# Redesigning a minibinder against a MerR-like DNA binding protein

Target, a MerR-like DNA binding protein from Actinomycetes (possibly a single domain of it): MSVATEAAQIRDLFEQIEEIEEVALTLSEDDVRRHKLAGVVAKALRQAPPIRPVVAGELLDLTEKTVKAWAREGVLSISAKQPRMLLDAERLHEVLHLVSDLRRAGKSRGLLDEVHRRLSDLALRDRADLAASLEQMHRGEGHVVRTG

Starting binder, a 71-residue minibinder: MESVIINEEELERLVEKAEEYGLDPELVRRVLYYFAPAGIEITLQRLKRVGFRYIPLSDEEVEKIWELVTA

Here is the predicted structure of the unmutated complex.
Amino acid sequence: MSVATEAAQIRDLFEQIEEIEEVALTLSEDDVRRHKLAGVVAKALRQAPPIRPVVAGELLDLTEKTVKAWAREGVLSISAKQPRMLLDAERLHEVLHLVSDLRRAGKSRGLLDEVHRRLSDLALRDRADLAASLEQMHRGEGHVVRTG
Amino acid sequence: MESVIINEEELERLVEKAEEYGLDPELVRRVLYYFAPAGIEITLQRLKRVGFRYIPLSDEEVEKIWELVTA
């Protein structure tokens, strides 16, 4: 199977997942169907076959060398190293959206740094850490600096 | 569809106003940092997607952040 054909198959999967995400986002946060659809999306991405770096490069419009460099920096998640590097589809889906948004905004130079910084800053999902930071700020005392 | 582009100076100003809207300033900073330094258009749809995939946001928080950036 050609690289272009494999990339088209992955792109079709991601588009189907995005359709489900769009429906989920029309539902209230209190609607159990929103959480069910979010679960379907997460499961579909976790069960997707691992992706070859050259195929990820076709999707991202990056060289295979650049994709492998991004994986070594932790921007793309490596799901297998042997016999060849394979990449996690869920992380690739996230990175594809971020790269698309950055490119539409006119960013093409320094893309790795822009993506890496945002993934680090957006990785804060623990609302307890955020709440603790707010409490410390209101007390005006010592603060444990978290870097993402 | 309404959209807003903000720069880093505007991001910092909005973060300073976050508590007026009942929002945690650090939450606002992390959410808006997705958009501002690179000039990514803020739309309600993209804001919801950030809240869905990256940083958990309640529907109320999404609406308040949207009000903050479009004020």

The site was mostly helical and mixed charged with nonpolar side chains. From binder helix 2, Tyr33 lay against target Arg117, and Tyr34 against Leu98 and Asp101. On binder helix 3, Phe52 covered target Glu21, Ala24, Leu25 and Ala38, while Arg46 and Arg53 paired with acidic target residues. Asp59, on binder helix 4, met target Glu29 and Arg34.

All structures and outcomes here were computed, and none was measured in an assay. Each design was built on, and compared with, the best one up to that point, called the reference.

## E19K + S58A

Predicted binding after E19K + S58A was on par with that of the starting design. Binder position 19, on helix 1, had no lasting target contact with either charge, and loop position 58 only grazed target Glu29 as Ser or Ala. Little changed at the interface, and neither substitution was kept.

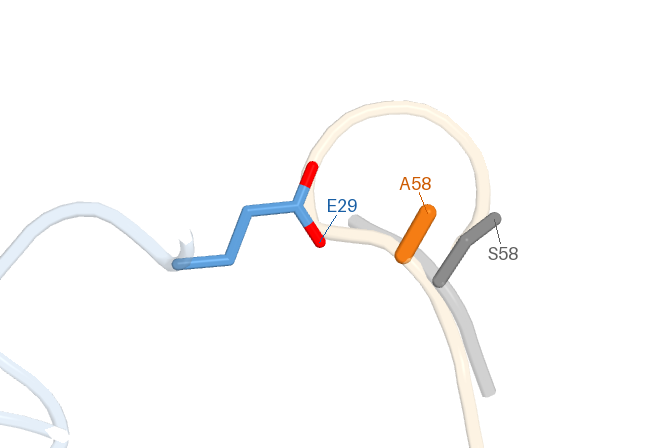
S58A beside target Glu29, with the old side chain in gray, the new one in orange and target residues in blue. The close-ups each come from a single predicted structure, whose polar contacts are dashed; the text goes by what most predictions agree on, which may be fewer bonds.

## E26P + Y34F + D59G

Checked computationally, E26P + Y34F + D59G looked like a downgrade, and the binder could not be placed reliably. In the reference, binder Tyr34 hydrogen-bonded to target Asp101, which takes a hydroxyl that Phe lacks. Gly59 could not keep the salt bridge from binder Asp59 to target Arg34. Glu26 made no stable contact, but proline there might have strained binder helix 2. Any of these could have contributed.

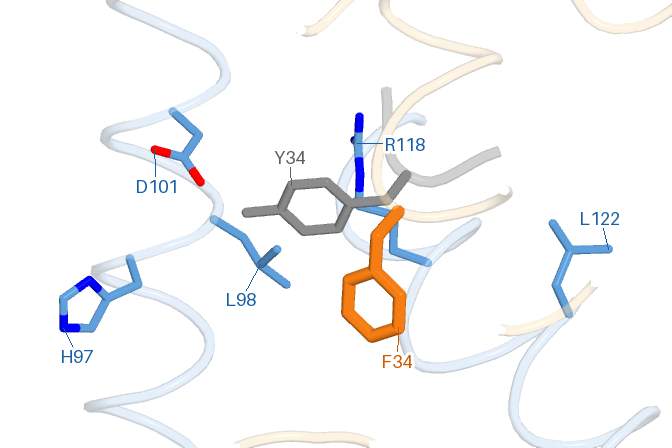
Y34F among target His97, Leu98, Asp101, Arg118 and Leu122.

## R30M + A38Y

Introducing R30M + A38Y was predicted to weaken binding greatly, with no dependable pose remaining. Binder Arg30, on helix 2, had only brushed target Leu122 and Leu124. Binder Ala38 sat in a loop against target Lys107, where a tyrosine ring may have been too bulky, although this pair could not separate crowding from loss of the arginine.

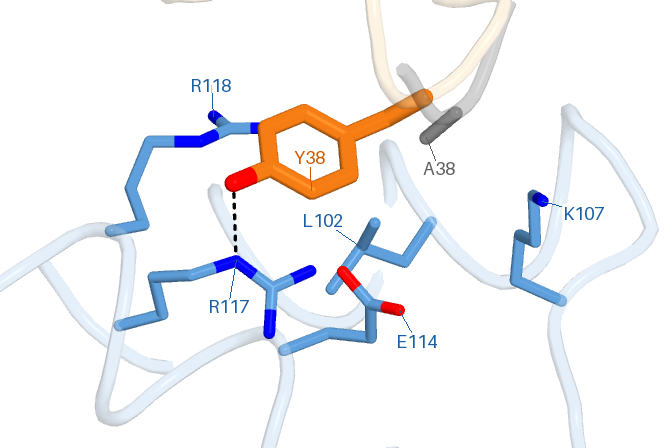
A38Y near target Leu102, Lys107, Glu114, Arg117 and Arg118.

## Y33R + R53Y

Given Y33R + R53Y, predicted binding rose. Binder Tyr33 had rested on target Arg117, whereas Arg33 formed a salt bridge with Asp121, despite the like charge of Arg117 nearby. Binder Arg53 had made salt bridges with target Glu21 and Glu94 and a hydrogen bond to His93. Tyr53 instead hydrogen-bonded to Glu21 and packed against Glu21 and His93. Binder Arg46 also settled against target Asp101.

The new ion pair, the ring's combination of packing and hydrogen bonding, or both may have helped. This design became the reference.

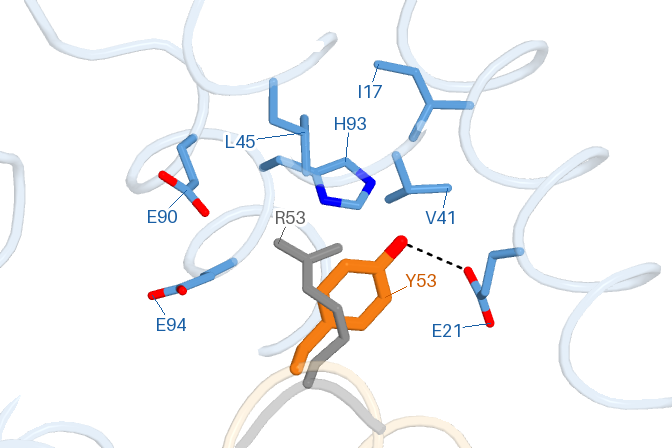
R53Y with target Glu21, His93 and Glu94 among its neighbors.

## R33P + P37A + R49Q

With R33P + P37A + R49Q in place, modelled binding was far weaker than for the reference, and the pose was unreliable. Pro33 removed the charge that paired with target Asp121 and put a helix breaker in binder helix 2. On helix 3, neutral Gln49 could not reproduce the salt bridges from Arg49 to target Glu18 and Glu21. Binder Pro37 had only skimmed target Arg117 and Arg118, but its rigidity may have shaped the loop.

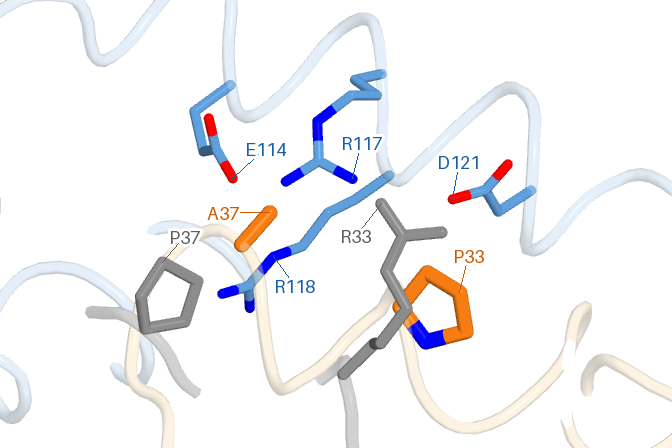
R33P and P37A facing target Glu114, Arg117, Arg118 and Asp121.

## F52W + D59L + W66F

The prediction for F52W + D59L + W66F was an improvement. Like Phe52, binder Trp52 packed on target Glu21, Leu25 and Ala38. It gave up Val41 but reached Ala24 and Arg34 and hydrogen-bonded to Glu21, as the indole NH allows and a phenyl ring does not.

Binder Leu59 kept a backbone hydrogen bond to target Glu29, shedding both the like-charge pairing with that residue and the salt bridge to Arg34. Position 66 had no persistent target contact before or after. Binder Tyr53 gained contact with target Glu94 and His97, while Arg49 lost its hydrogen bond to His97. Trp52 offered a plausible but unproven explanation, and all three substitutions entered the reference.

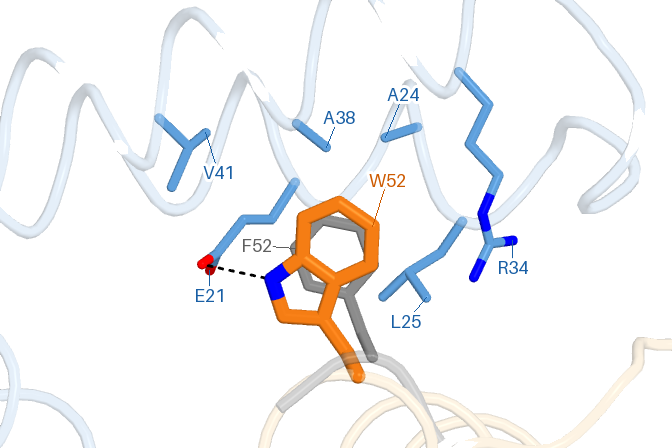
F52W against target Glu21, Ala24, Leu25, Arg34, Ala38 and Val41.

## F35L + A36E

Predicted binding after F35L + A36E was far worse than that of the reference, with no trustworthy placement. The contacts did not explain this, since binder Phe35 scarcely met target Arg118 and Ala36 had no stable partner. The end of helix 2 and the following loop may have been disturbed.

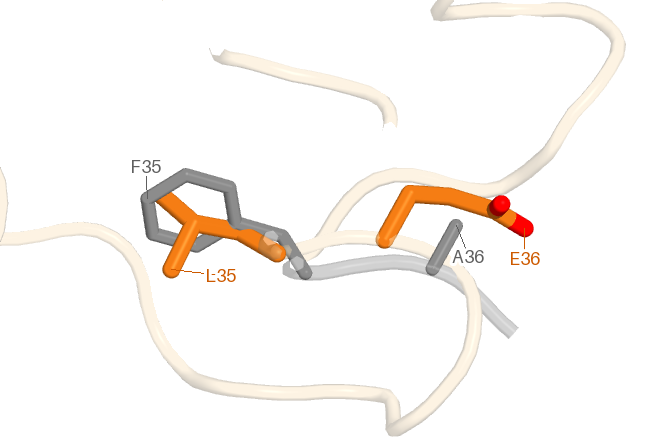
F35L and A36E, with no target residue close enough to be drawn.

## R30G + R49H

In the model, R30G + R49H looked like a major downgrade and left the pose uncertain. Binder Arg49 had formed a salt bridge with target Glu21, which a shorter, mostly neutral histidine would struggle to replace. Binder Arg30 had only grazed target Leu122, but glycine could have loosened helix 2. Each arginine had now been replaced in two poorly faring designs, though never alone.

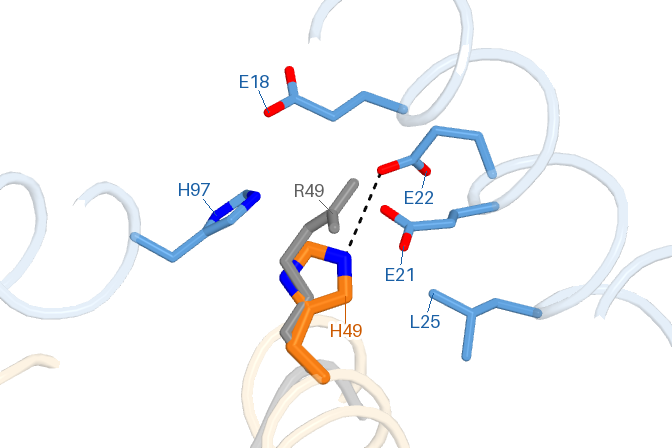
R49H near target Glu18, Glu21, Glu22, Leu25 and His97.

## A38G + Y54F

Adding A38G + Y54F was expected to improve binding. Binder Phe54 kept the packing of Tyr54 on target Glu94, Leu119 and Leu122 while losing a hydrogen bond to the Glu94 backbone, so the hydroxyl appeared dispensable in this leucine-rich spot.

Binder Gly38 traded the packing of Ala38 on target Lys107 for glancing contact with Ala105, Lys107 and Arg118. Next door, binder Pro37 gained a backbone hydrogen bond to target Arg118, and Arg33 now packed on Asp121. Glycine may have let the loop settle, consistent with the poor showing of the Tyr38 design. Both substitutions were carried forward.

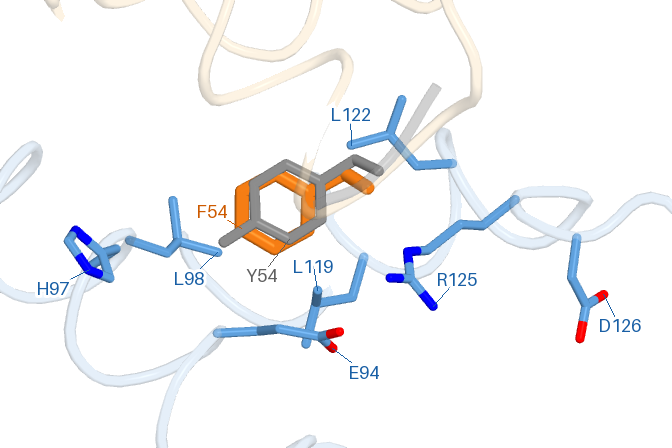
Y54F among target Glu94, Leu98, Leu119 and Leu122.

## A36W + Q45E + E61Q

Given A36W + Q45E + E61Q, computed binding dropped. Binder Trp36 merely brushed target Arg117 and Arg118, although Pro37 gained packing on Arg117. Position 61 had no steady contact either way. On binder helix 3, Gln45 had lightly touched target Glu22 and Leu25, and Glu45 lost even that. Repulsion from Glu22 was possible, but the contacts gave no firm explanation.

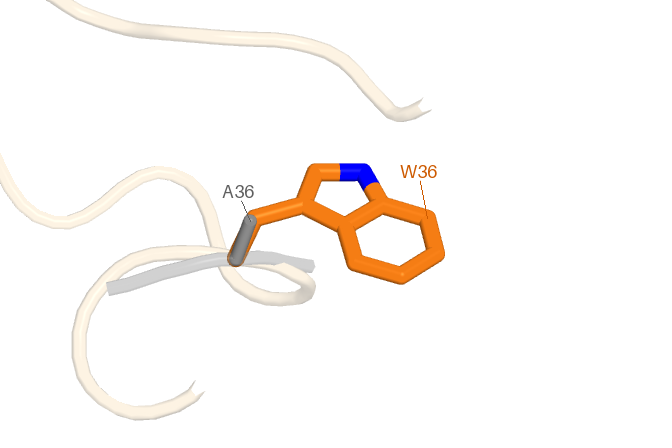
A36W, with no target residue within drawing range.

## R30K + Q45M + Y53V

With R30K + Q45M + Y53V in place, predicted binding was much weaker, and no reliable pose emerged. In this reference, binder Tyr53 hydrogen-bonded to target Glu21 and His97 and packed on both, as well as on His93 and Glu94. Valine had neither the reach nor the hydroxyl for that role. Binder Arg30 now hydrogen-bonded to the backbone of target Asp121 and lay against Leu124, which lysine might not have matched. Met45 replaced a marginal contact.

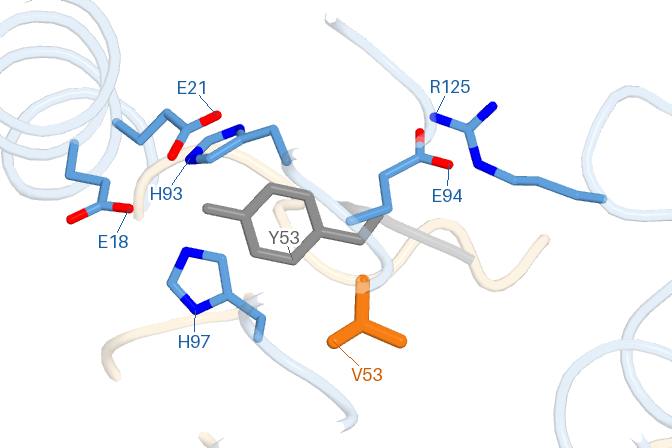
Y53V laid onto the reference pose, near target Glu21, His93, Glu94 and His97.

## Y53R + F54Y + I55R

The computed result for Y53R + F54Y + I55R was a large setback, with a shifted pose. Binder Arg53 made a salt bridge with target Glu21 and a hydrogen bond to His93 but lost His97. Tyr54 no longer packed on target Leu119. Binder Ile55 had rested on target Leu122, whereas Arg55 only grazed Asp126.

The binder also lost packing of Arg33 on target Asp121 and of Trp52 on Leu25, along with the backbone bond from Leu59 to Glu29. The added polar contacts apparently could not make up for the lost packing.

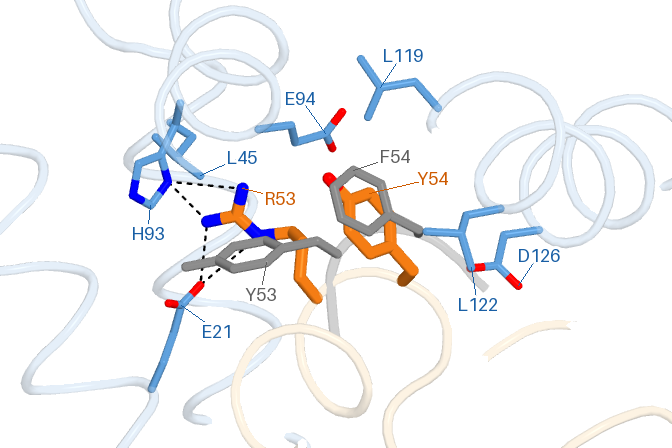
Y53R and F54Y with target Glu21, His93, Glu94, Leu119 and Leu122.

## L14A + A36W

Predicted binding after L14A + A36W matched that of the reference, and neither substitution was kept. Binder position 14, on helix 1, made no stable target contact, and Trp36 skimmed target Arg117 just as Ala36 had. Trp36 thus seemed tolerated, which pointed toward Q45E or E61Q in the earlier decline.

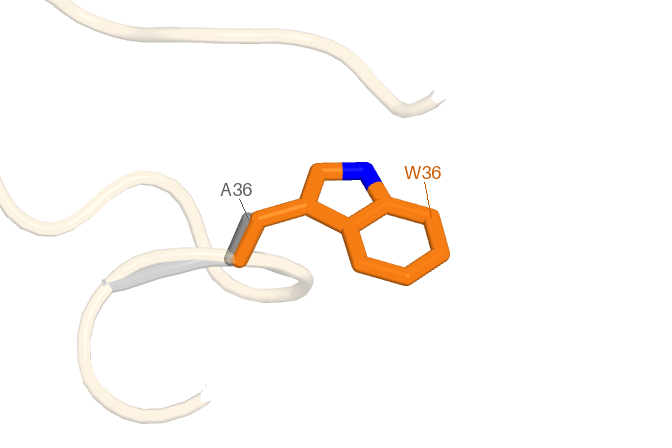
A36W, with no target residue near enough to appear.

## R46Q + F54L

When modelled, R46Q + F54L looked like a steep downgrade. Binder Gln46 kept only a hydrogen bond to target Asp101, where Arg46 had offered a salt bridge and packing. Escaping the like charge of target Arg104 evidently did not rescue the design. Binder Leu54 held on to target Leu122 and reached Arg125 but lost Glu94 and Leu119, suggesting that it filled the space less well than a ring. Binder Tyr34 and Tyr53 also lost packing on target Asp101 and Glu94, respectively.

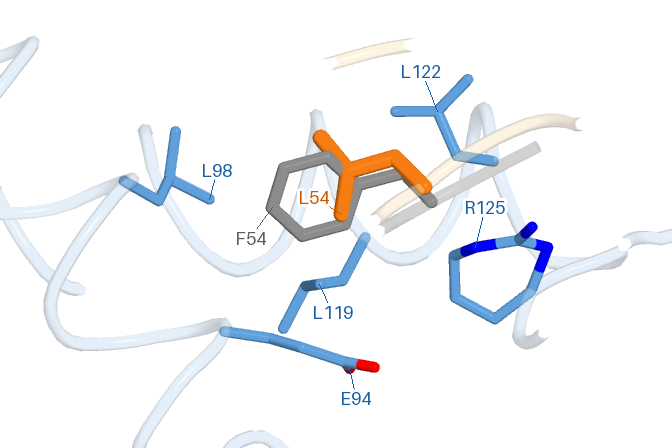
F54L among target Glu94, Leu98, Leu119, Leu122 and Arg125.

## D24N + Y34F + Y53K

Introducing D24N + Y34F + Y53K was predicted to weaken binding sharply. Binder Phe34 still packed on target Leu98, kept its backbone bond to Arg118 and added packing on Arg118 and Leu122, but it lost Asp101. Binder Arg46 lost its packing on Asp101 too, while Phe54 gained Leu98.

Binder Lys53 behaved like arginine, pairing with target Glu21 and bonding to His93 while losing His97. Asn24, in a binder loop, added only faint contact with target Leu130 and Leu134. Losing either tyrosine could have driven the result.

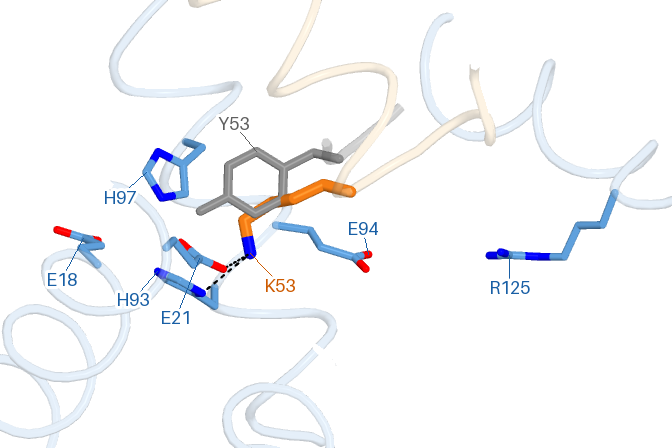
Y53K near target Glu21, His93, Glu94 and His97.

## R46W + L59M

Given R46W + L59M, predicted binding fell a long way, and the pose could not be trusted. Binder Trp46 put a bulky, neutral ring where arginine had paired with target Asp101. Leu59 had bonded to target Glu29 through its backbone, which methionine could also offer. Position 46 was therefore the likelier cause, in line with the Gln46 design.

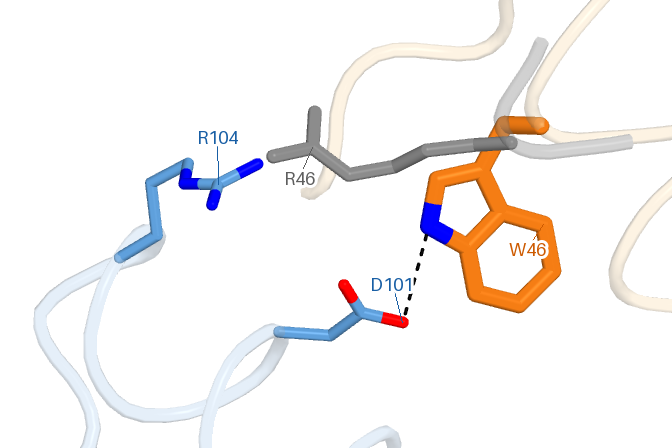
R46W beside target Asp101 and Arg104.

## Y34L + W52Y

With Y34L + W52Y in place, modelled binding was far weaker than for the reference, without a convincing pose. Binder Leu34 lacked the ring and hydroxyl that had engaged target Leu98 and Asp101. Tyr52 was smaller than tryptophan and may not have spanned target Glu21 to Arg34 as well. Since Phe52 had supported a pose earlier, position 34 was a reasonable suspect, but neither substitution was tested alone.

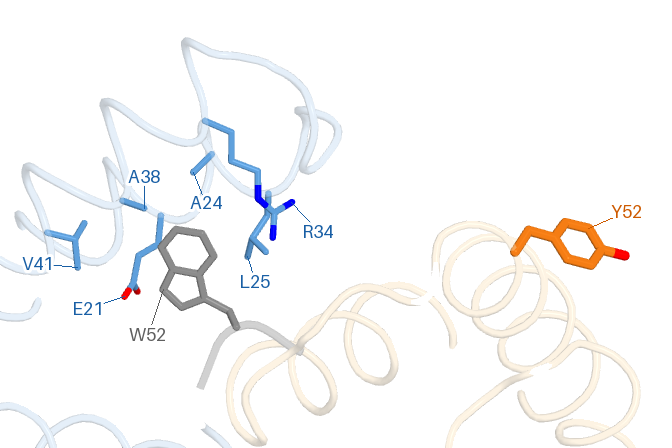
W52Y laid onto the reference pose, near target Glu21, Ala24, Leu25, Arg34 and Ala38.

## The best design and what the target wants

The best design overall carried Y33R + A38G + F52W + R53Y + Y54F + D59L + W66F. Its interface was confidently modelled, and its predicted binding was far better than that of the start.

Final sequence: MESVIINEEELERLVEKAEEYGLDPELVRRVLRYFAPGGIEITLQRLKRVGWYFIPLSLEEVEKIFELVTA

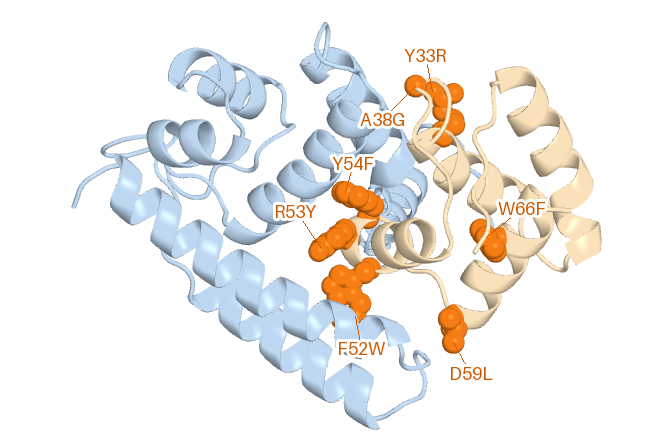
The final complex, with the target in pale blue, the binder in pale orange and side chains that differ from the start as orange spheres.

Substitutions always came in groups, so the preferences at single positions remained inferences. The predictions favored an aromatic run on binder helix 3: Trp52 over target Ala24, Leu25 and Ala38 with a hydrogen bond to Glu21, Tyr53 linking Glu21 and His97, and Phe54 against Leu119 and Leu122. Nonpolar Ile55 extended that packing.

Around target Asp101, they favored binder Tyr34 with its hydroxyl and Arg46 with its charge, alongside the packing of Ile40. Binder Arg30 and Arg33 suited target Asp121, and a small residue at 38 suited the loop by Arg118. Designs that replaced binder Phe35 or Arg49 also fared badly, although those residues' final contacts did not show why.

The predictions argued against proline or glycine within binder helix 2, bulk at 38, neutral replacements for Arg46, and trading the rings at 34, 53 and 54 for aliphatic or charged side chains, even when a salt bridge came in return.